The target is a Tobe domain protein from Bacteroidota.

Target sequence: MNILTGKITAIEVSGSLSLVTAVAEDVVLKSIVIETPETASYLQEGRPVKLLFKETEVIIGVGNLSNISLQNRIAGTVSSIEKGSLISRLVINTRLGEIVSVITTRAVEQLNIDINAEVKAMIKTNEMMLSE

Starting antibody Fv, with each chain numbered sequentially: VH: EVQLQESGPSLVKPSQTLSLTCSVTGDSSTIPWLSWIRKFPGNKLEYMGYINYNGHTGYHPSLKSRISITRDTSKNQHYLQLSSVTTEDTATYYCANAFGEYWGEGTLVTVSA VL: DIVLTQSPATLSVTPGDSVSLSCRASQSVGDYLHWYQQKSHESPRLLIKYASQSVSGIPSRFSGSGSGTDFTLSINSVETEDFGMYFCQQLYSAIETFGGGTKLEIK

Predicted complex (target, then binder):
């Protein structure tokens, strides 16, 4: 489980859903939750939150990423790769700390990902969870 | 790395408006949350307020009637205005990022008749 | 306002001593508490984030502990460059607050 800390900057409510925007250092991150400020008191501008996402939900991008709907993108460099026969575990150094991604070994090979590769760690808004 | 630098007058007369600029430079010159903090004589720190990337602000309740924090994203600058100053506003003024990893060098502002 | 009370106000020690600085919050702030060092004529320097997390470039002799309302900054074997002011800061609320500081000085 990856965990980051951010400050809430905006909350957009539609029915029982909220699109929560938070900043972590210089990175703007977004999460969709089934909570509202009326049902969850921590959903307030300026409040700190933990941003949680599974290692298996981190998509690794290289090169031109302008035509992809993913909104959460964290630039970093690969500091380690544990290659298995089917799956590989990558550690990405970012200004937000280390982020772990678990992807297929075939994807690592197809993208030519090596140590020190410049990548983007990407997470869907619905796979970003919030905690107090 | 990001670098923050405060600038503005070092001397302001009572009842005037104190105006300071925080300039952002470095590899990433975007600061999505910028805070103003001041240190009084006697080493007391006070969080004054913030502006975030969407222009929303929040201010310390004791300053709310006198403070304005704004920004110009095209210049990578953020501004502090504090109106109707008194000698009790004499302090070193800092800008900082959201989690206090980057601070400006600070600028001493003296309010004196 | 969340009030942070730091103690002691002044701590006089000899280099090589190990010390603990206290910060108490008027209400729970979870782990949203930072520790800073500030030397004369310098900006605050972040030492410990989120109560206990290390900061890159900070000597390992600095450590933090606690959660909720009671927090401690520990300095193992104080060095001459460690003398100065130490502040805690809560980041639980949008309008943050600072403790009154502890002055660490040479005995």
């Amino acid at each position: 489980m990856n965990i980051l800390t951010g400050k809430i900057t905006a909350i957009e409510v539609s029915g029982s859903l909220s699109l929560v925007t938070a900043v972590a250092e210089d990175v703007v991150l977004k999460s969709i939750v089934i909570e509202t400020p009326e049902t969850a008191s921590y959903l307030q501008e300026g409040r700190p939150v933990k941003l949680l996402f599974k290692e298996t939900e981190v998509i690794i991008g290289v090169g031109n990423l302008s035509n992809i709907s993913l909104q959460n993108r964290i630039a970093g460099t690969v500091s380690s790769i544990e290659k298995g026969s089917l799956i590989s575990r990558l550690v990405i150094n970012t200004r937000l700390g280390e982020i772990v991604s678990v992807i297929t070994t075939r994807a690592v090979e197809q993208l030519n990902i090596d140590i020190n590769a410049e990548v983007k760690a990407m997470i869907k808004t619905n796979e970003m969870m919030l905690s107090e | 790395e990001v670098q923050l630098q405060e600038s503005g007058p070092s001397l302001v007369k009572p009842s005037q408006t104190l105006s300071l600029t925080c300039s952002v430079t470095g590899d990433s010159s975007t600061i999505p949350w910028l805070s103003w903090i001041r240190k009084f004589p006697g080493n007391k720190l006070e969080y004054m307020g913030y502006i975030n990337y969407n222009g929303h602000t929040g201010y310390h309740p004791s300053l709310k009637s006198r403070i304005s924090i704004t920004r110009d994203t095209s210049k990578n600058q953020h501004y502090l205005q504090l109106s109707s100053v008194t000698t009790e506003d004499t302090a070193t003024y800092y800008c900082a990022n959201a989690f206090g990893e980057y601070w400006g060098e600070g600028t001493l502002v003296t309010v004196s008749a | 306002d969340i009030v942070l009370t730091q103690s002691p106000a002044t701590l006089s020690v000899t280099p090589g001593d190990s010390v603990s600085l206290s910060c108490r919050a008027s209400q729970s702030v979870g782990d949203y508490l930072h520790w800073y060092q500030q030397k004369s004529h310098e900006s605050p320097r972040l030492l410990i984030k989120y109560a206990s997390q290390s900061v890159s470039g900070i000597p390992s002799r600095f450590s933090g502990s606690g959660s909720g309302t009671d927090f401690t900054l520990s300095i193992n074997s104080v060095e001459t460059e460690d003398f100065g002011m130490y502040f805690c800061q809560q980041l639980y609320s949008a309008i943050e607050t600072f403790g009154g500081g502890t002055k660490l000085e040479i005995k």

All structures and binding effects here come from computation rather than measurement.

What happens with light Tyr50Arg in CDR-L2 and light Tyr92Trp in CDR-L3?

Result: Predicted binding is reduced, so the starting design remains the incumbent. Arg50 gains a hydrogen bond to target Thr5 but brings its positive charge near target Lys50. Trp92 still packs against target Arg47, without the tyrosine's hydrogen bonds. Either repulsion or lost bonding could be responsible.

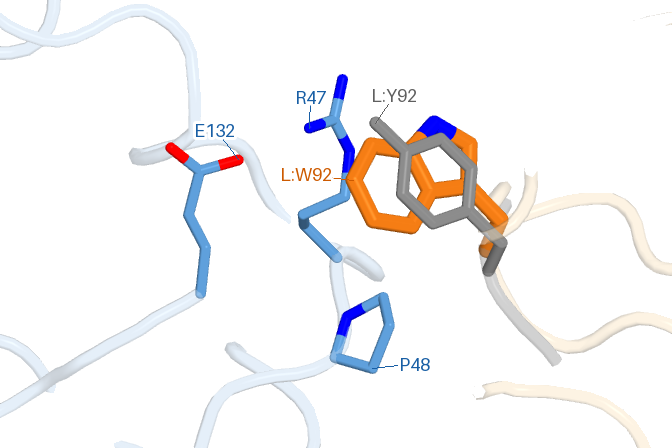
Light Tyr92Trp near target Arg47, Pro48 and Glu132, with the old side chain gray, the new one orange and the target blue. Throughout, dashed lines are the polar contacts of just the one model drawn; some don't hold up in repeat predictions, and the text doesn't count them.

How does the design fare with light Tyr32Leu in CDR-L1 and light Ala94Leu in CDR-L3?

Result: It is predicted to bind far worse, and the incumbent stays. Tyr32 lies against target Thr5, Pro48 and Lys50, and Ala94 against target Gly46. The variant cannot be placed reliably on the target, so its contacts offer no explanation.

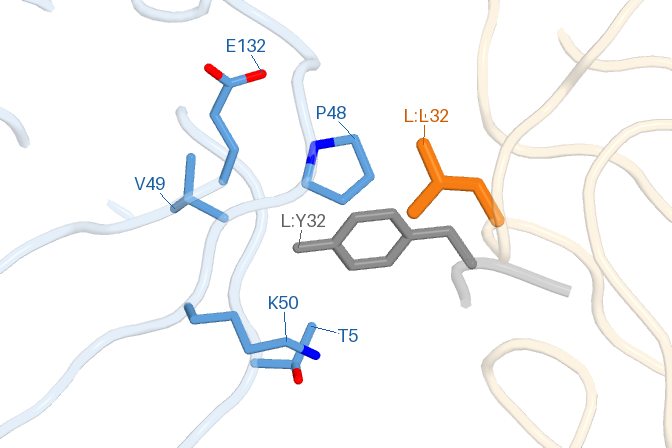
Light Tyr32Leu near target Thr5, Pro48, Lys50 and Glu132.

What do heavy Thr30Arg in CDR-H1 and heavy Glu101Arg in CDR-H3 do?

Result: They are predicted to improve binding, and this design becomes the incumbent. Glu101 sat against target Glu25, acid beside acid, whereas Arg101 only brushes it. Arg30, like the threonine, grazes target Asp26. Relief of repulsion is a plausible cause, though this step does not separate the substitutions.

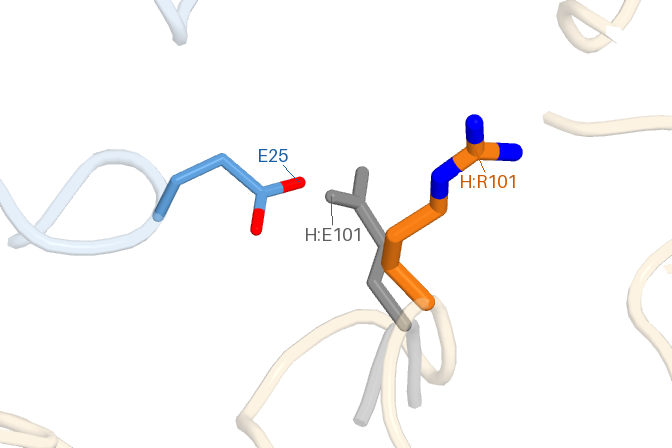
Heavy Glu101Arg beside target Glu25.

What follows from heavy Ala98Asp in CDR-H3 with light Tyr50Phe?

Result: The pair is predicted to impair binding and is dropped. Asp98 forms a salt bridge with target Lys7, which the alanine hardly reached, and Phe50 keeps the packing on target Thr5. These contacts do not explain the decline.

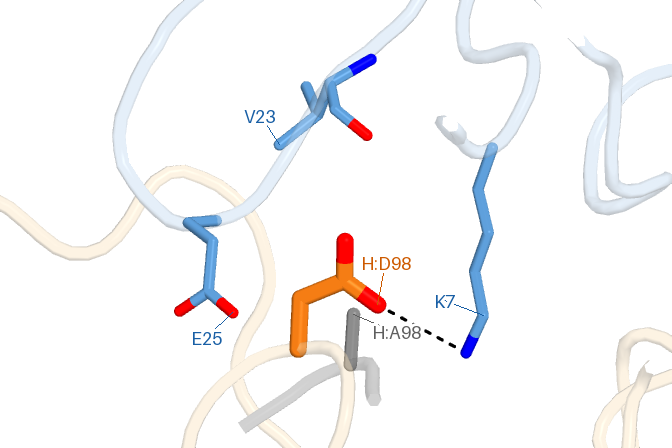
Heavy Ala98Asp near target Lys7, Val23 and Glu25.

What is the effect of heavy Ser28Phe in CDR-H1 with light Tyr32Val?

Result: Predicted binding is greatly reduced, and neither is kept. Phe28 packs on target Arg95, which the serine only skimmed. However, Tyr32 spans target Thr5, Pro48, Lys50 and Glu132 in the incumbent, and Val32 reaches only Pro48. Valine is probably too short to cover this patch.

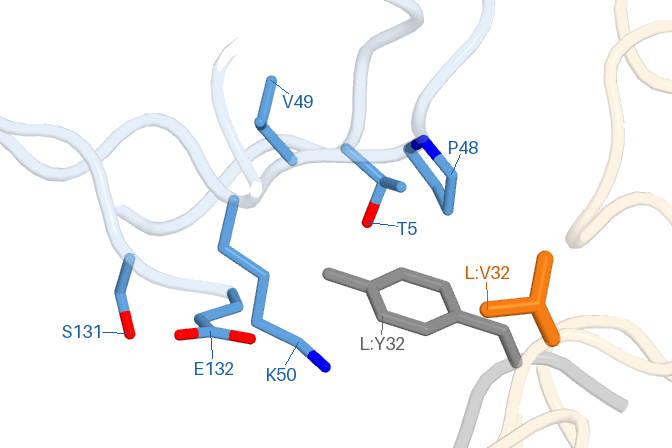
Light Tyr32Val near target Thr5, Pro48, Lys50 and Glu132.

What about heavy Tyr53Lys in CDR-H2 with light Tyr92Arg?

Result: This variant is expected to be a weaker binder than the incumbent, which stands. Tyr53 hydrogen-bonds to target Thr9 and packs on Val23 and Val28, a largely nonpolar surface that the charged Lys53 scarcely meets. Arg92 keeps its backbone hydrogen bond to target Arg47 and forms a salt bridge with Glu132, but puts like charge beside Arg47.

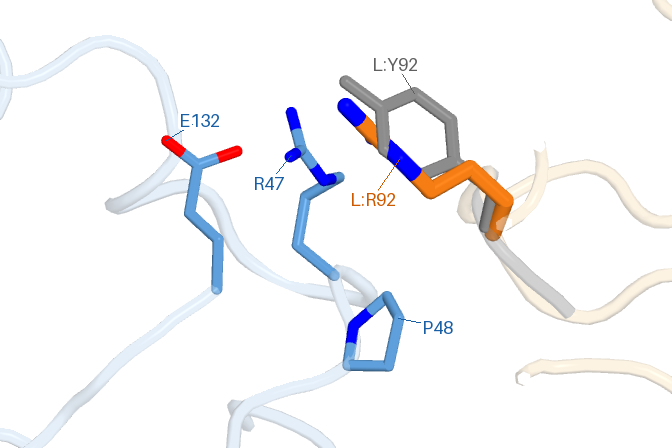
Light Tyr92Arg near target Arg47, Pro48 and Glu132.

How do light Tyr32Lys and light Tyr92Ser affect the complex?

Result: They are predicted to destabilize it greatly and are discarded. Lys32 retains only the packing on target Pro48, while Ser92 gives up the hydrogen bonds and close packing with target Arg47. Removing both rings probably leaves this part of the target poorly covered.

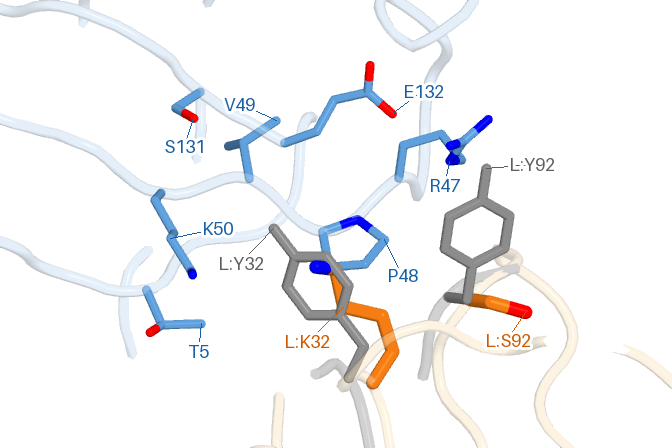
Light Tyr32Lys and Tyr92Ser near target Thr5, Arg47, Pro48 and Lys50.

What comes of heavy Phe99Tyr in CDR-H3 with light Ala94Leu?

Result: The design is predicted to bind much worse, leaving the incumbent in place. Phe99 lies across target Gly6, Lys7, Ala24 and Glu25. Tyr99 hydrogen-bonds to the backbone of target Val23 but leaves Gly6 and Lys7. Leu94 still meets target Gly46, while heavy Tyr53 loses its contacts with target Thr9, Val23 and Val28. The added bulk at either site may shift the fit.

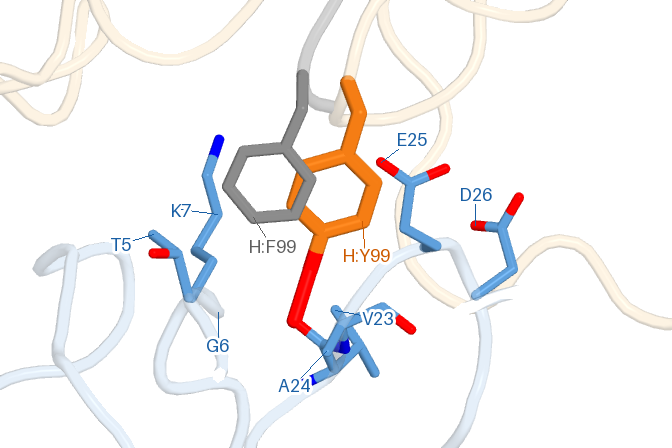
Heavy Phe99Tyr near target Gly6, Lys7, Val23, Ala24 and Glu25.

What happens when heavy Pro32Asp in CDR-H1 joins light Asp31Glu in CDR-L1?

Result: Predicted binding is reduced, and the incumbent holds. Heavy Asp32 keeps the proline's contact with target Val23 but loses Asp26, an unlikely partner for another acid. Light Glu31 loses the salt bridge that aspartate makes with target Lys50, suggesting that length matters as well as charge.

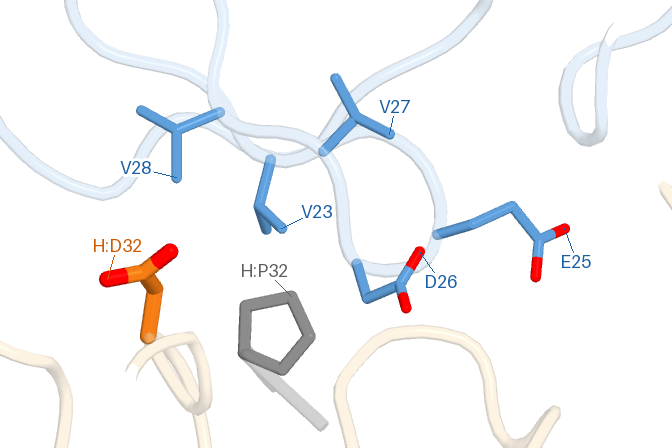
Heavy Pro32Asp near target Val23, Glu25 and Asp26.

How does the design respond to heavy Arg30Lys with heavy His56Tyr in CDR-H2?

Result: It is expected to be a weaker binder and is set aside. Lys30 loses the arginine's faint contact with target Asp26. Tyr56 packs on target Glu45 but lacks the histidine's hydrogen bond, perhaps because the longer side chain misplaces its donor.

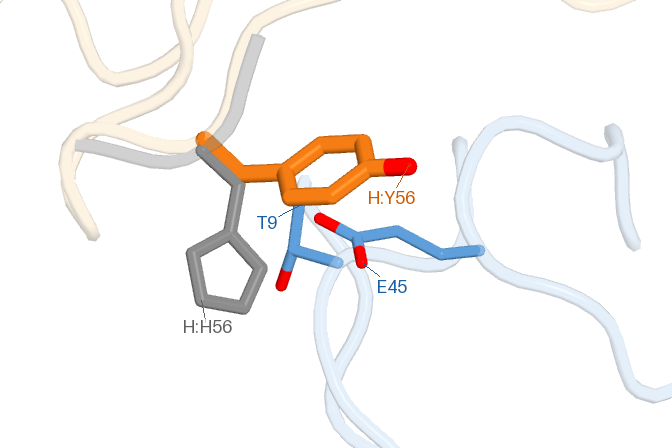
Heavy His56Tyr near target Thr9 and Glu45.

What do heavy Trp33Tyr in CDR-H1 and light Tyr92Asp bring?

Result: They are predicted to impair binding severely, so the incumbent continues. Tyr33 keeps the packing on target Lys7 and Thr9 but not Gly46. Asp92 retains the backbone hydrogen bond to target Arg47 and trades the ring's packing for a salt bridge. Charge pairing may be a poor replacement for that ring, although the heavy substitution could also contribute.

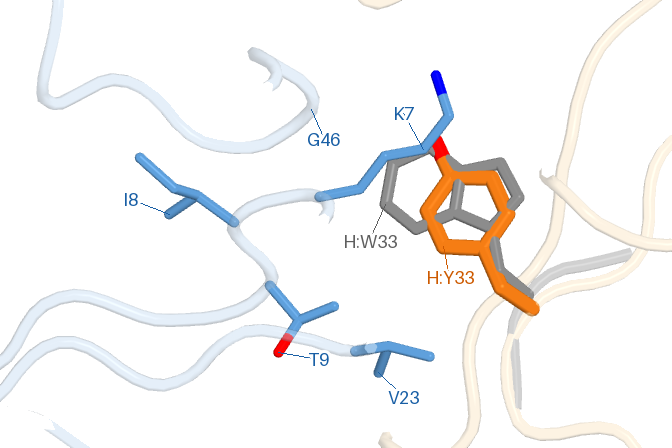
Heavy Trp33Tyr near target Lys7, Thr9, Val23 and Gly46.

What is the outcome of heavy Arg101His with light Ala94Asn?

Result: Predicted binding is sharply reduced, and both are rejected. His101 turns a faint contact with target Glu25 into a hydrogen bond, and Asn94 meets target Gly46 as alanine does. Elsewhere, heavy Tyr50 loses its hydrogen bond to target Glu45. These changes do not readily explain so large a decline.

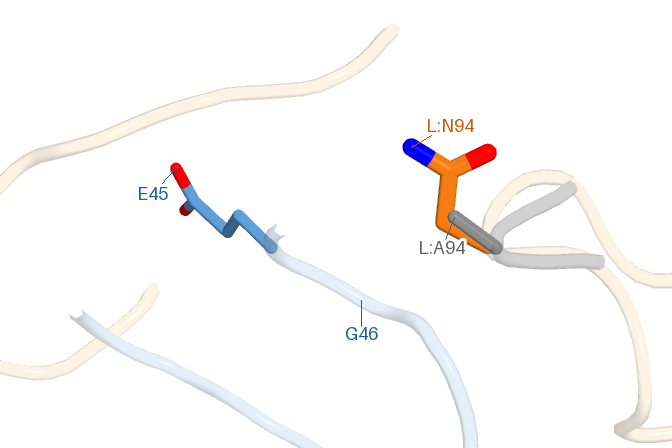
Light Ala94Asn beside target Glu45 and Gly46.

What happens with light Leu91Trp and light Glu96Trp, both in CDR-L3?

Result: The pair is predicted to destabilize the complex and is not retained. Trp91 packs on target Gly6, Lys7 and Pro48, where leucine made little contact. Trp96, however, cannot reproduce the glutamate's salt bridge with Lys7, and heavy Tyr53 loses contacts too. The extra packing apparently fails to compensate.

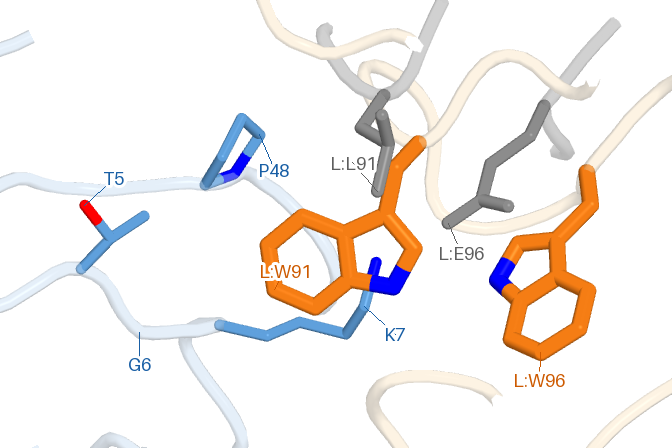
Light Leu91Trp and Glu96Trp near target Gly6, Lys7 and Pro48.

How does heavy Phe99Ser fare alongside light Glu96Leu?

Result: The variant is expected to be a far weaker binder, and the incumbent remains. Small, polar Ser99 keeps only target Glu25 from the phenylalanine's footprint, and Leu96 forfeits the salt bridge with target Lys7. That lysine loses a packing partner and a countercharge together, which may explain the size of the decline.

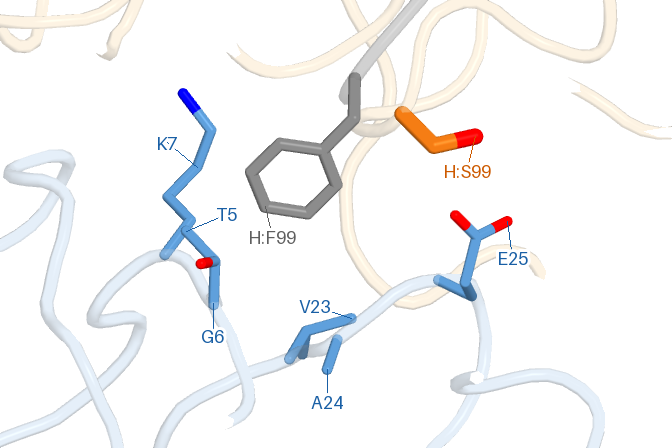
Heavy Phe99Ser near target Gly6, Lys7, Ala24 and Glu25.

What follows from light Gly30Arg in CDR-L1 with light Ala94Pro?

Result: Predicted binding is improved, making this the new incumbent. Glycine had no lasting contact, whereas Arg30 packs on target Glu132 and hydrogen-bonds to its backbone. Pro94 keeps target Gly46 and adds Arg47. Its compact, rigid ring may fit where leucine and asparagine protrude, though the credit cannot be divided between the substitutions.

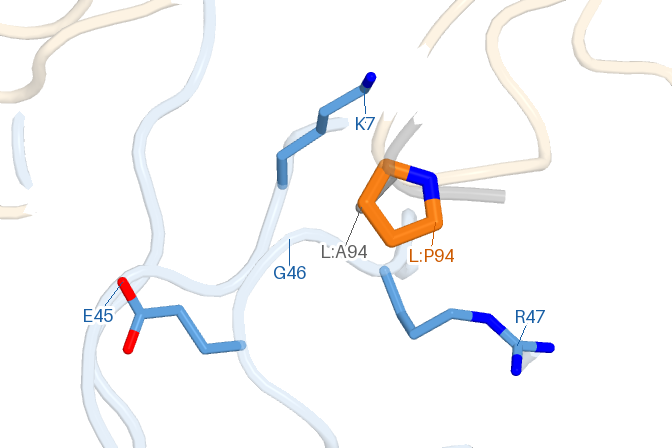
Light Ala94Pro near target Glu45, Gly46 and Arg47.

What do heavy Pro32Leu and heavy Trp33Ile do together?

Result: The design is predicted to bind better and takes over as the incumbent. Leu32 keeps target Val23 and Asp26 and adds Val27. Ile33 keeps target Lys7 and Thr9 and adds Val23. Branched aliphatic side chains plausibly suit these valines. Meanwhile, heavy Arg30 settles against target Asp26 and the like-charged Arg95, and light Arg30 loses its hydrogen bond.

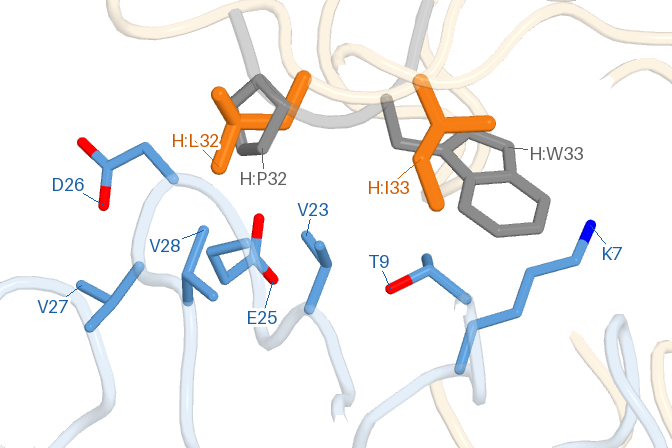
Heavy Pro32Leu and Trp33Ile near target Lys7, Thr9, Val23, Asp26 and Val27.

This design is the best overall and is predicted to bind far better than the start, with a confidently modelled interface. It carries heavy Thr30Arg, Pro32Leu, Trp33Ile and Glu101Arg, plus light Gly30Arg and Ala94Pro.

Final sequence: VH: EVQLQESGPSLVKPSQTLSLTCSVTGDSSRILILSWIRKFPGNKLEYMGYINYNGHTGYHPSLKSRISITRDTSKNQHYLQLSSVTTEDTATYYCANAFGRYWGEGTLVTVSA VL: DIVLTQSPATLSVTPGDSVSLSCRASQSVRDYLHWYQQKSHESPRLLIKYASQSVSGIPSRFSGSGSGTDFTLSINSVETEDFGMYFCQQLYSPIETFGGGTKLEIK

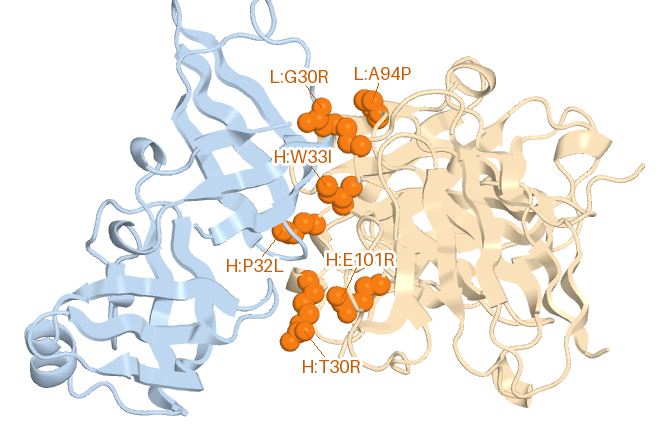
The final complex, with the target pale blue, the binder pale orange and side chains that differ from the start as orange spheres.

Since every step pairs substitutions, the preferences at individual positions are inferences. The predictions favor nonpolar cover for the target strands around Lys7, Thr9, Val23, Val27 and Val28, supplied by heavy Leu32, Ile33, Tyr53 and Phe99. They also favor tyrosines at light 32 and 92 against target Pro48 and Arg47, and a compact proline at light 94 by target Gly46.

For the target's charged residues, the predictions favor well-placed partners: light Glu96 for Lys7, light Asp31 for Lys50, heavy His56 for Glu45 and light Arg30 for Glu132. Target Glu25 appears to prefer positive neighbors, forming salt bridges with heavy Arg101 and light Lys49 in the final model.

The predictions disfavor acids beside target Glu25 and Asp26, leucine or asparagine at light 94, and replacing light Tyr32, light Tyr92, light Glu96 or heavy Phe99. Above all, they argue against trading well-fitted packing for an isolated hydrogen bond or salt bridge.